# A strand edge and its flanks on a HIT family protein

The target, a histidine triad (HIT) family protein from Kutzneria kofuensis, poses a mixed chemical problem. A binder must satisfy the backbone hydrogen-bonding groups along a strand while fitting a partly nonpolar helix on one side and histidine-rich loops on the other.

Target sequence: MPIAPGHTLVIPTAHITDIFDAEPSVLAASMVLVRRVADGMRSALGAQGVNILNASGPGSEQSVPHLHFHVIPRWGNDNFTTWPAGRSQHQIDDDPVRLSAMGTAPPVDGGSAHRRAQE

Starting minibinder, 66 residues: MFDLDDILKIARADDDEPRRYAMFQVEDDFIVIVQVANPDRFRAAFDFFAIAPDGRPVRIRPRRRR

Computed backbone of the complex, before any changes:
């Protein structure tokens, strides 16, 4: 039975639940290491591409509340499927002001571990 | 120094089948876990973690026989 070697997890040792609880410096250091791992996949494993996945927050299917990133080597004929087959049933309000402003949203207060989430 | 139980749960969370892993610590701040075809090739060179019969994670070393 074939094994899918090379699928890699990058995990900060600090007890951080998800990207919303992480200090920006931890997120930055995580992505630097993810890039180094991805570069190694290309040079050492001959990967042609790389997928990077993270699950954060309720509804994301995060099964362990400790921040981690999946780094997945890809080859053109590897038969691995990244994208879901289904479509989301959730609807959003197509508000162009809100959507265009998402990249400039104010930081959530990180002083309380759970208080960061707004409902 | 880190919560090994959480790390092992992460390694197992996405697969119903046994995974084969090599585990590395990077600069004290990160653990990297790689799915590998033959984990026995890594035991002599790296720290490995296994689940003992009582369910606790333990650090293991390969037996040295020459």
């Amino acid at each position: 039975m074939p094994i899918a070697p090379g699928h890699t997890l990058v995990i900060p040792t600090a007890h951080i639940t998800d990207i919303f609880d992480a200090e920006p410096s931890v997120l930055a250091a995580s992505m630097v290491l993810v890039r180094r791992v991805a570069d190694g996949m290309r040079s050492a494993l001959g990967a042609q591409g790389v997928n990077i996945l993270n699950a954060s927050g309720p509804g994301s299917e995060q099964s362990v509340p400790h921040l981690h990133f999946h780094v997945i080597p890809r080859w053109g004929n590897d038969n691995f499927t990244t994208w879901p087959a289904g479509r989301s049933q959730h609807q959003i309000d197509d508000d162009p002001v809100r959507l265009s402003a998402m990249g400039t949203a104010p930081p959530v207060d990180g002083g309380s571990a759970h208080r960061r989430a707004q409902e | 120094m880190f919560d090994l139980d959480d790390i092992l749960k992460i390694a197992r969370a996405d697969d119903d089948e046994p995974r084969r892993y090599a585990m590395f610590q990077v600069e004290d701040d990160f653990i990297v876990i790689v799915q590998v075809a033959n984990p026995d090739r890594f035991r002599a060179a790296f720290d490995f973690f296994a689940i003992a019969p009582d369910g606790r994670p333990v650090r293991i070393r390969p037996r040295r026989r020459r």

All structures and binding effects here are computed predictions, not experimental findings. Each mutant is built on the reference, the best design so far, and its mutations carry forward only if it improves on it. Residues are the binder's unless labelled as the target's.

## The pairing strand and its neighbours

The first mutant combines I31→V and A45→Y. I31, on strand 2, pairs its backbone with target I11 and packs against target T13; A45, on helix 2, has no steady contact. For this binder, the pair is predicted to be roughly binding-neutral. V31 keeps the pairing but loses the packing, which seems dispensable, and Y45 finds no lasting partner.

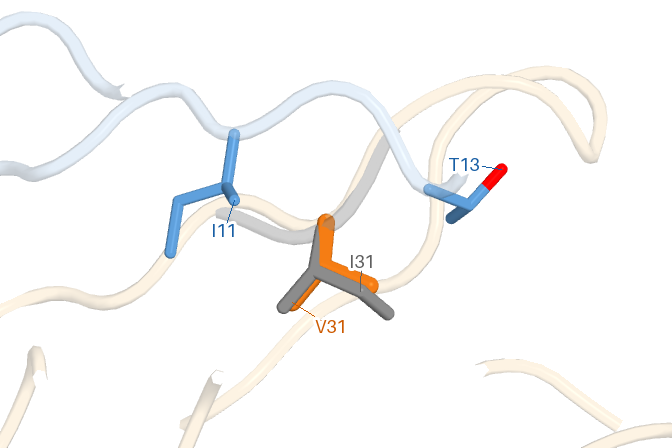
I31→V beside target I11 and T13, with the old side chain gray, the new one orange and target residues blue. These views use one predicted model apiece and draw its polar contacts as dashes; a bond that most other predictions lack is treated as absent in the text.

D28→T changes a loop residue whose backbone hydrogen-bonds to target T13, and V34→L a strand residue resting on target G6 and T8. As a result, predicted affinity is lost, and the binder's placement becomes uncertain. Leucine may fit the strand less well than β-branched valine, though either mutation could be responsible.

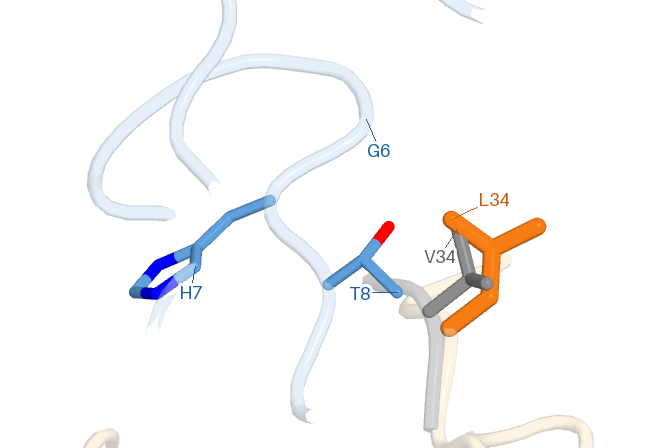
V34→L with target G6, H7 and T8.

I10→L comes with I33→H. I10, on helix 1, lies against target I11, V64, H66 and H68; I33 pairs with target L9 and covers target L9 and I11. For this variant, the modelled interface binds far worse, with no reliable arrangement. A polar imidazole plausibly suits those aliphatic side chains poorly.

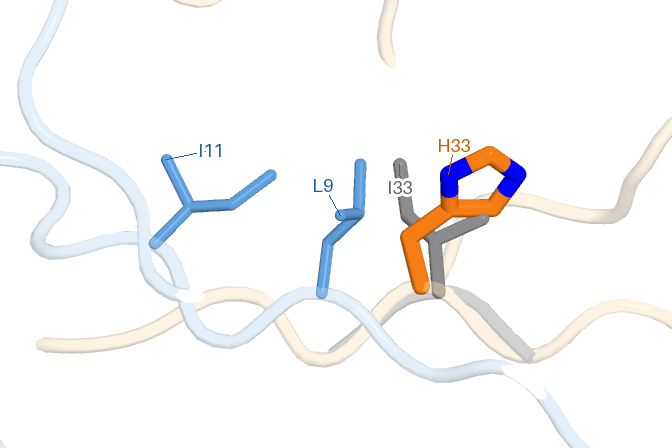
I33→H with target L9 and I11.

Next come D3→G, K9→R, F30→R and V32→F. D3 touches target H15, K9 target V64, and V32 target L33, while F30 sits among target V10, P12, A29, S30 and L33. The set is predicted to hinder binding greatly, leaving no trustworthy complex. Charge in F30's largely nonpolar pocket is one suspect among several.

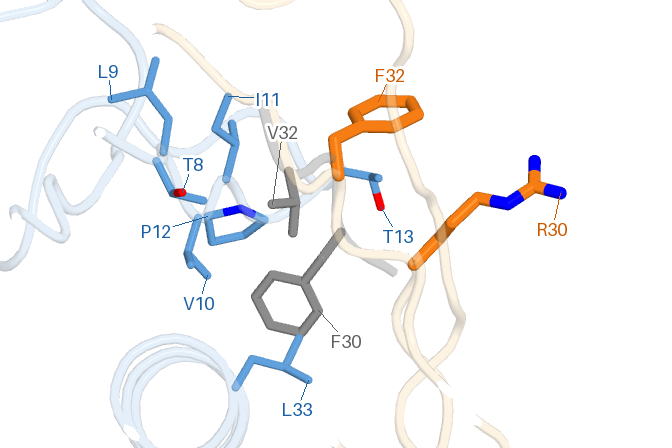
F30→R and V32→F with target T8 through T13 and L33.

F2→I and E27→G alter loop residues that lean on target T13 and graze target R36, respectively. Predicted affinity is neither clearly gained nor lost. I2 adds a backbone hydrogen bond to target T13 and packing on target H66, but G27 has no steady contact and K9 leaves target V64, so the changes may cancel.

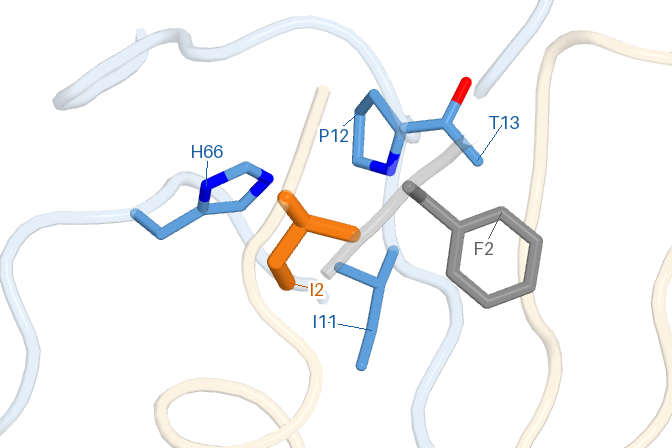
F2→I with target I11, P12, T13 and H66, the old binder overlaid on the new pose.

R20→L changes a loop residue with no steady contact, and F30→L revisits the pocket between the target's strand and helix. This variant is computed to bind far worse and has no dependable placement. Leucine is still nonpolar, so the pocket may need the ring's size and flatness.

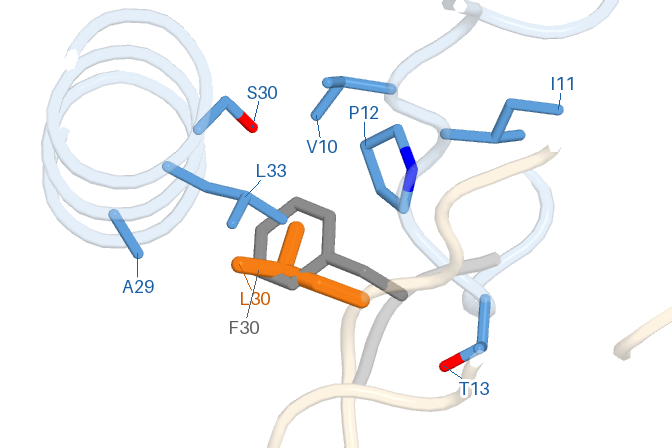
F30→L with target V10 through T13, A29, S30 and L33.

F30→I, in the same pocket, accompanies D6→Y, A11→E and D14→E on helix 1. D6 grazes target H15, V64 and H66, A11 target L9, and D14 target H70. Together they are predicted to hinder binding severely, and the complex is unresolved. Every mutant lacking F30 fares badly, implicating the ring without isolating it.

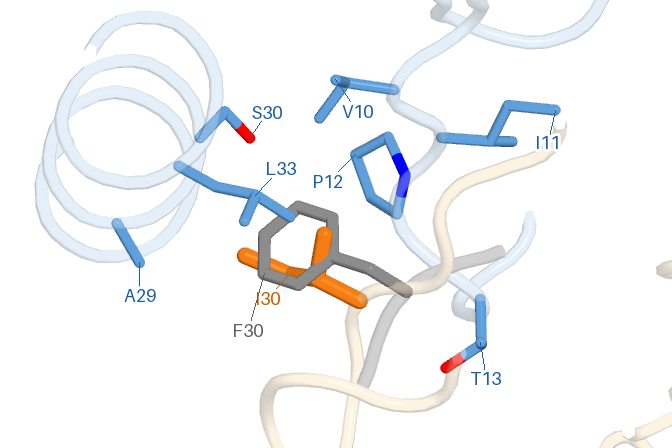
F30→I with target V10 through T13, A29, S30 and L33.

## Helix 1 and the strand's contacts

A13→E replaces a helix residue barely reaching target S63 and V64. Its partner, Q35→P, replaces one that packs on target A4 and H7 and pairs with target G6 and H7. Modelled affinity is lost. E13 hydrogen-bonds to target S63, H68 and H70, and F46 meets target V37, but P35 only brushes target P2 and H7. Proline lacks a backbone NH, and the lost pairing probably outweighs the gains.

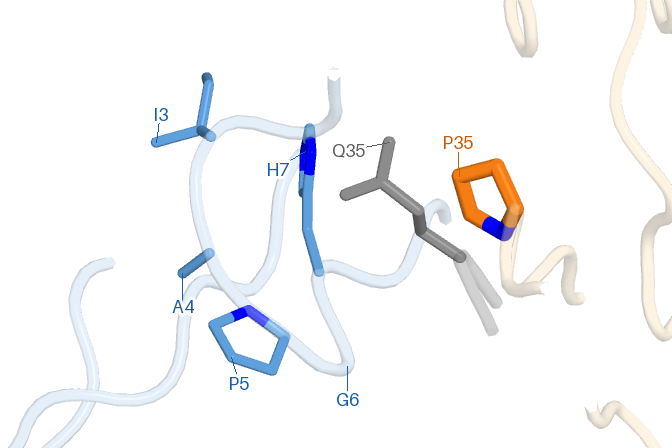
Q35→P with target I3 through H7.

D28→Q and I33→S change the loop bonded to target T13 and the side chain covering target L9 and I11. The interface is predicted to bind worse, with no convincing geometry. Serine, like histidine, may cover that nonpolar patch poorly, although Q28 could contribute.

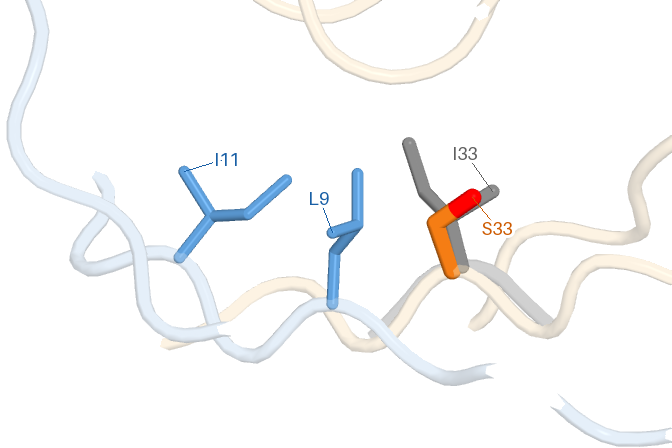
I33→S with target L9 and I11.

A11→W enlarges a residue skimming target L9, and Q35→N shortens the one paired with target G6 and H7. The combination is about binding-neutral in the prediction. W11 packs on target M1, P2, H7 and L9, while N35 keeps the pairing and hydrogen-bonds to target A4's backbone. The binder shifts, however: I7 gains target H66, I10 loses target I11 and H66, and K9 loses target V64. The indole's benefit may be traded away.

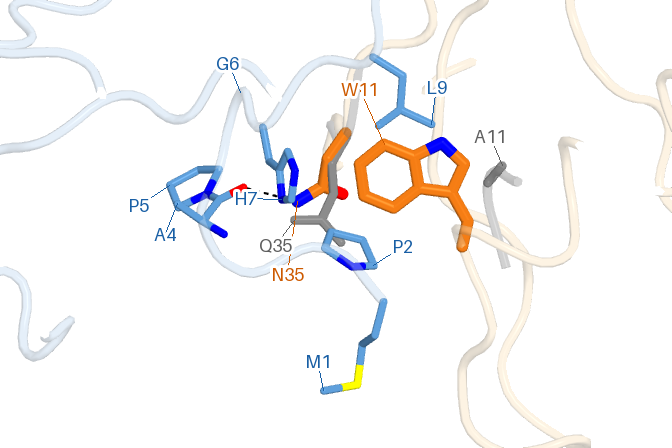
Q35→N and A11→W with target M1, P2, A4 through H7 and L9.

I31→Y and V34→N change strand side chains that face target T13 and target G6 and T8, respectively. As a result, computed affinity is lost and the docking is uncertain. Both remove β-branching, which may weaken the pairing strand.

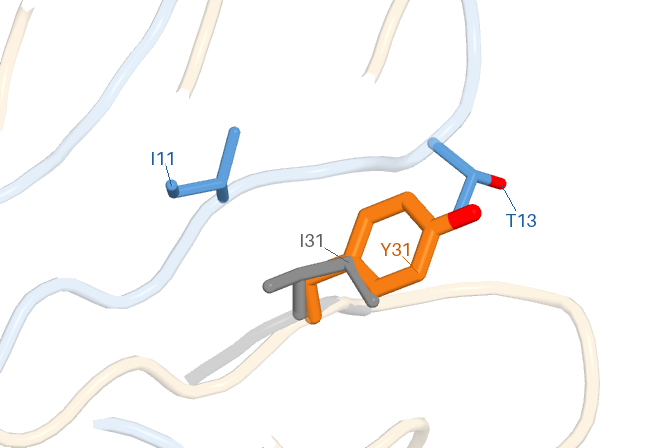
I31→Y with target I11 and T13.

## The two helices

D14→V replaces an aspartate barely touching target H70, and A45→Y again enlarges an alanine with no steady contact. This variant is predicted to bind better and becomes the reference. V14 packs on target H7 and L9; D6 gains target V64, I10 target L9, and Q35 target P2. Y45 still has no firm contact, so a nonpolar residue beside the target's leucine is the likelier explanation.

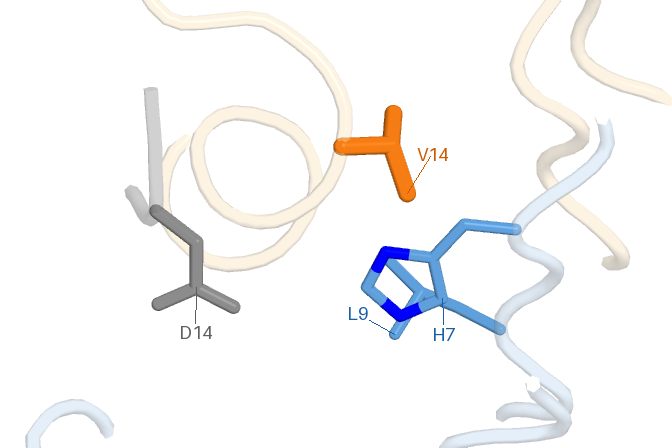
D14→V with target H7 and L9, the old binder overlaid on the new pose.

F2→L, I10→L, A13→E and I31→V enter together. F2 touches target T13; I10 touches target L9, I11, V64, H66 and H68; A13 grazes target I3, H7, L9 and H70; and I31 contacts target I11 and T13. The set helps predicted binding and is carried forward.

L2 pairs with target T13 and packs there and on target I11 and H66. L10 keeps its partners except target H66, V31 keeps only its pairing, and E13 hydrogen-bonds to target S63 and H68. On helix 2, Y45, F48 and F49 reach target L45, G40 and V37, respectively, while I7, I33 and V34 lose some packing. Broader coverage may explain the gain, but no single mutation can claim it. L10's presence here also points to H33 as the earlier liability.

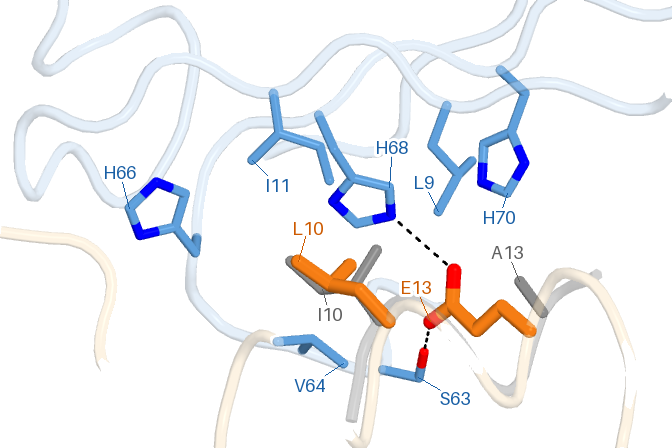
I10→L and A13→E with target L9, I11, S63, V64, H66, H68 and H70.

K9→R and A37→R change residues that just reach target V64 and P5, respectively. Affinity is predicted to be lost. R9 only skims target S63, V64 and P65, and R37 has no steady partner. E13 and D16 gain hydrogen bonds, but Y45, F48 and F49 lose their packing. That may be the cost, though the contacts do not explain why it happens.

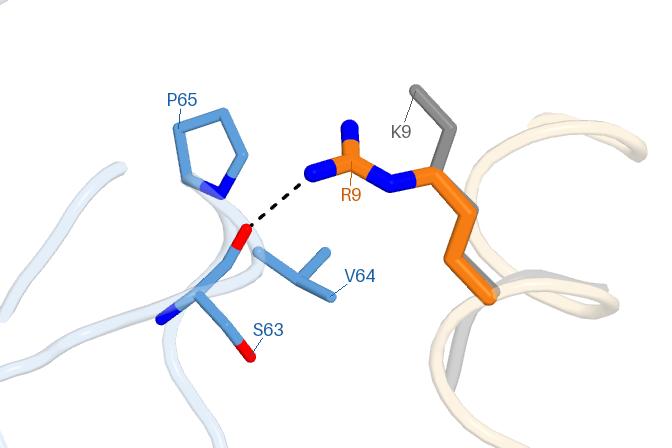
K9→R with target S63, V64 and P65.

D6→E lengthens a side chain grazing target V64 and H66, while D16→P alters a loop residue grazing target M1. The modelled interface binds far worse. E6 barely reaches target H15 and H66, and P16 still only grazes target M1. V34 gains target T8, but Q35 loses packing on target G6 and H7 and a hydrogen bond to the former. Proline may distort the loop and disturb the strand's end.

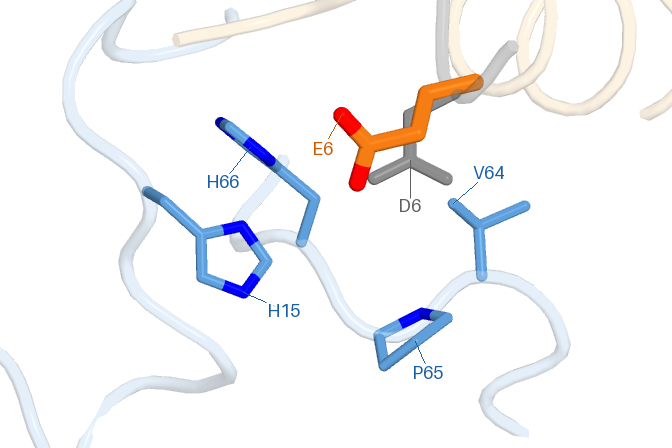
D6→E with target H15, V64, P65 and H66.

D6→E, again near target V64 and H66, now accompanies P53→L, where helix 2 brushes target R36. This pair is predicted to help binding and gives the new reference. E6 packs on both target neighbours and hydrogen-bonds to the histidine, while L53 lies against target R36. V32, F48 and F49 gain target V10, V37 and T8, respectively. Leucine may seat the helix better than proline. E6 appears in opposite outcomes, so the accompanying mutation probably makes the difference.

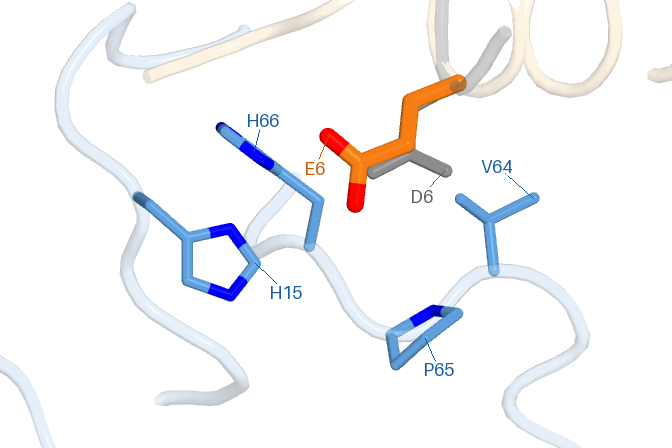
D6→E with target H15, V64, P65 and H66.

I33→T joins F48→N, A52→D and L53→M. I33 pairs with target L9 and packs on target I11, and F48 covers target R36, V37 and G40. Target R36 also meets A52's backbone and L53's side chain. As a result of these mutations, much predicted affinity is lost. T33 keeps only its pairing, N48 and D52 have no steady contacts, and M53 hydrogen-bonds to target R36 through its backbone. M1 and V14 gain contacts, but E6 loses target V64 and its bond to target H66, and L10 loses target L9. Stripping nonpolar cover from both flanks is the likely cause.

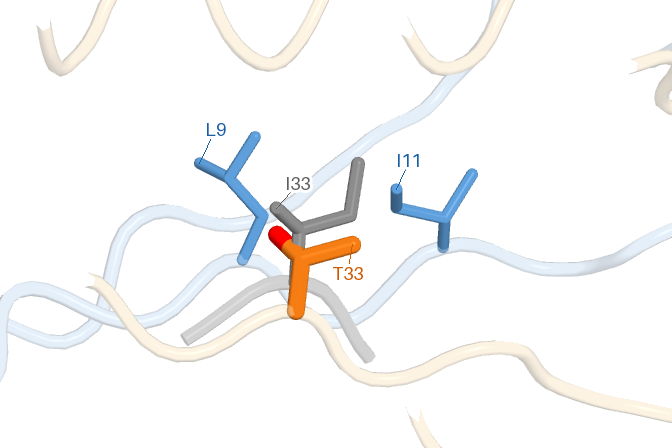
I33→T with target L9 and I11.

## What the target asks of a binder

The best design carries F2→L, D6→E, I10→L, A13→E, D14→V, I31→V, A45→Y and P53→L. It is predicted to bind far better than the start, with a confidently modelled interface.

Final sequence: MLDLDEILKLAREVDDEPRRYAMFQVEDDFVVIVQVANPDRFRAYFDFFAIALDGRPVRIRPRRRR

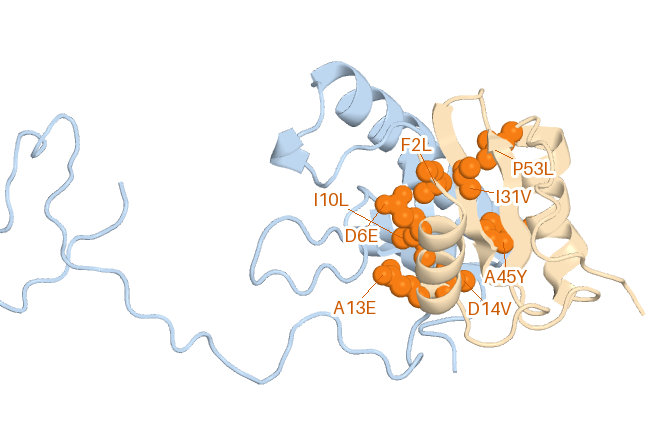
The final complex, with the target pale blue, the binder pale orange and side chains that differ from the start as orange spheres.

The predictions favor continuous backbone pairing, from D29, V31, I33 and Q35 to target T13, I11, L9, H7 and G6. Along that strand they favor phenylalanine at 30, β-branched residues at 31 and 34, and isoleucine at 33.

On one flank, aliphatic L2, L10 and V14 cover target I11, V64 and L9, while glutamates at 6 and 13 hydrogen-bond to target H66, S63 and H68. On the other, aromatic F42, Y45, F48 and F49 lie along the target's helix and strand, with L53 and an E27 salt bridge engaging target R36.

With the caveat that mutations always come in groups, the predictions argue against replacing F30, polar residues at 33 or 48, proline at 16 or 35, and paired arginines at 9 and 37.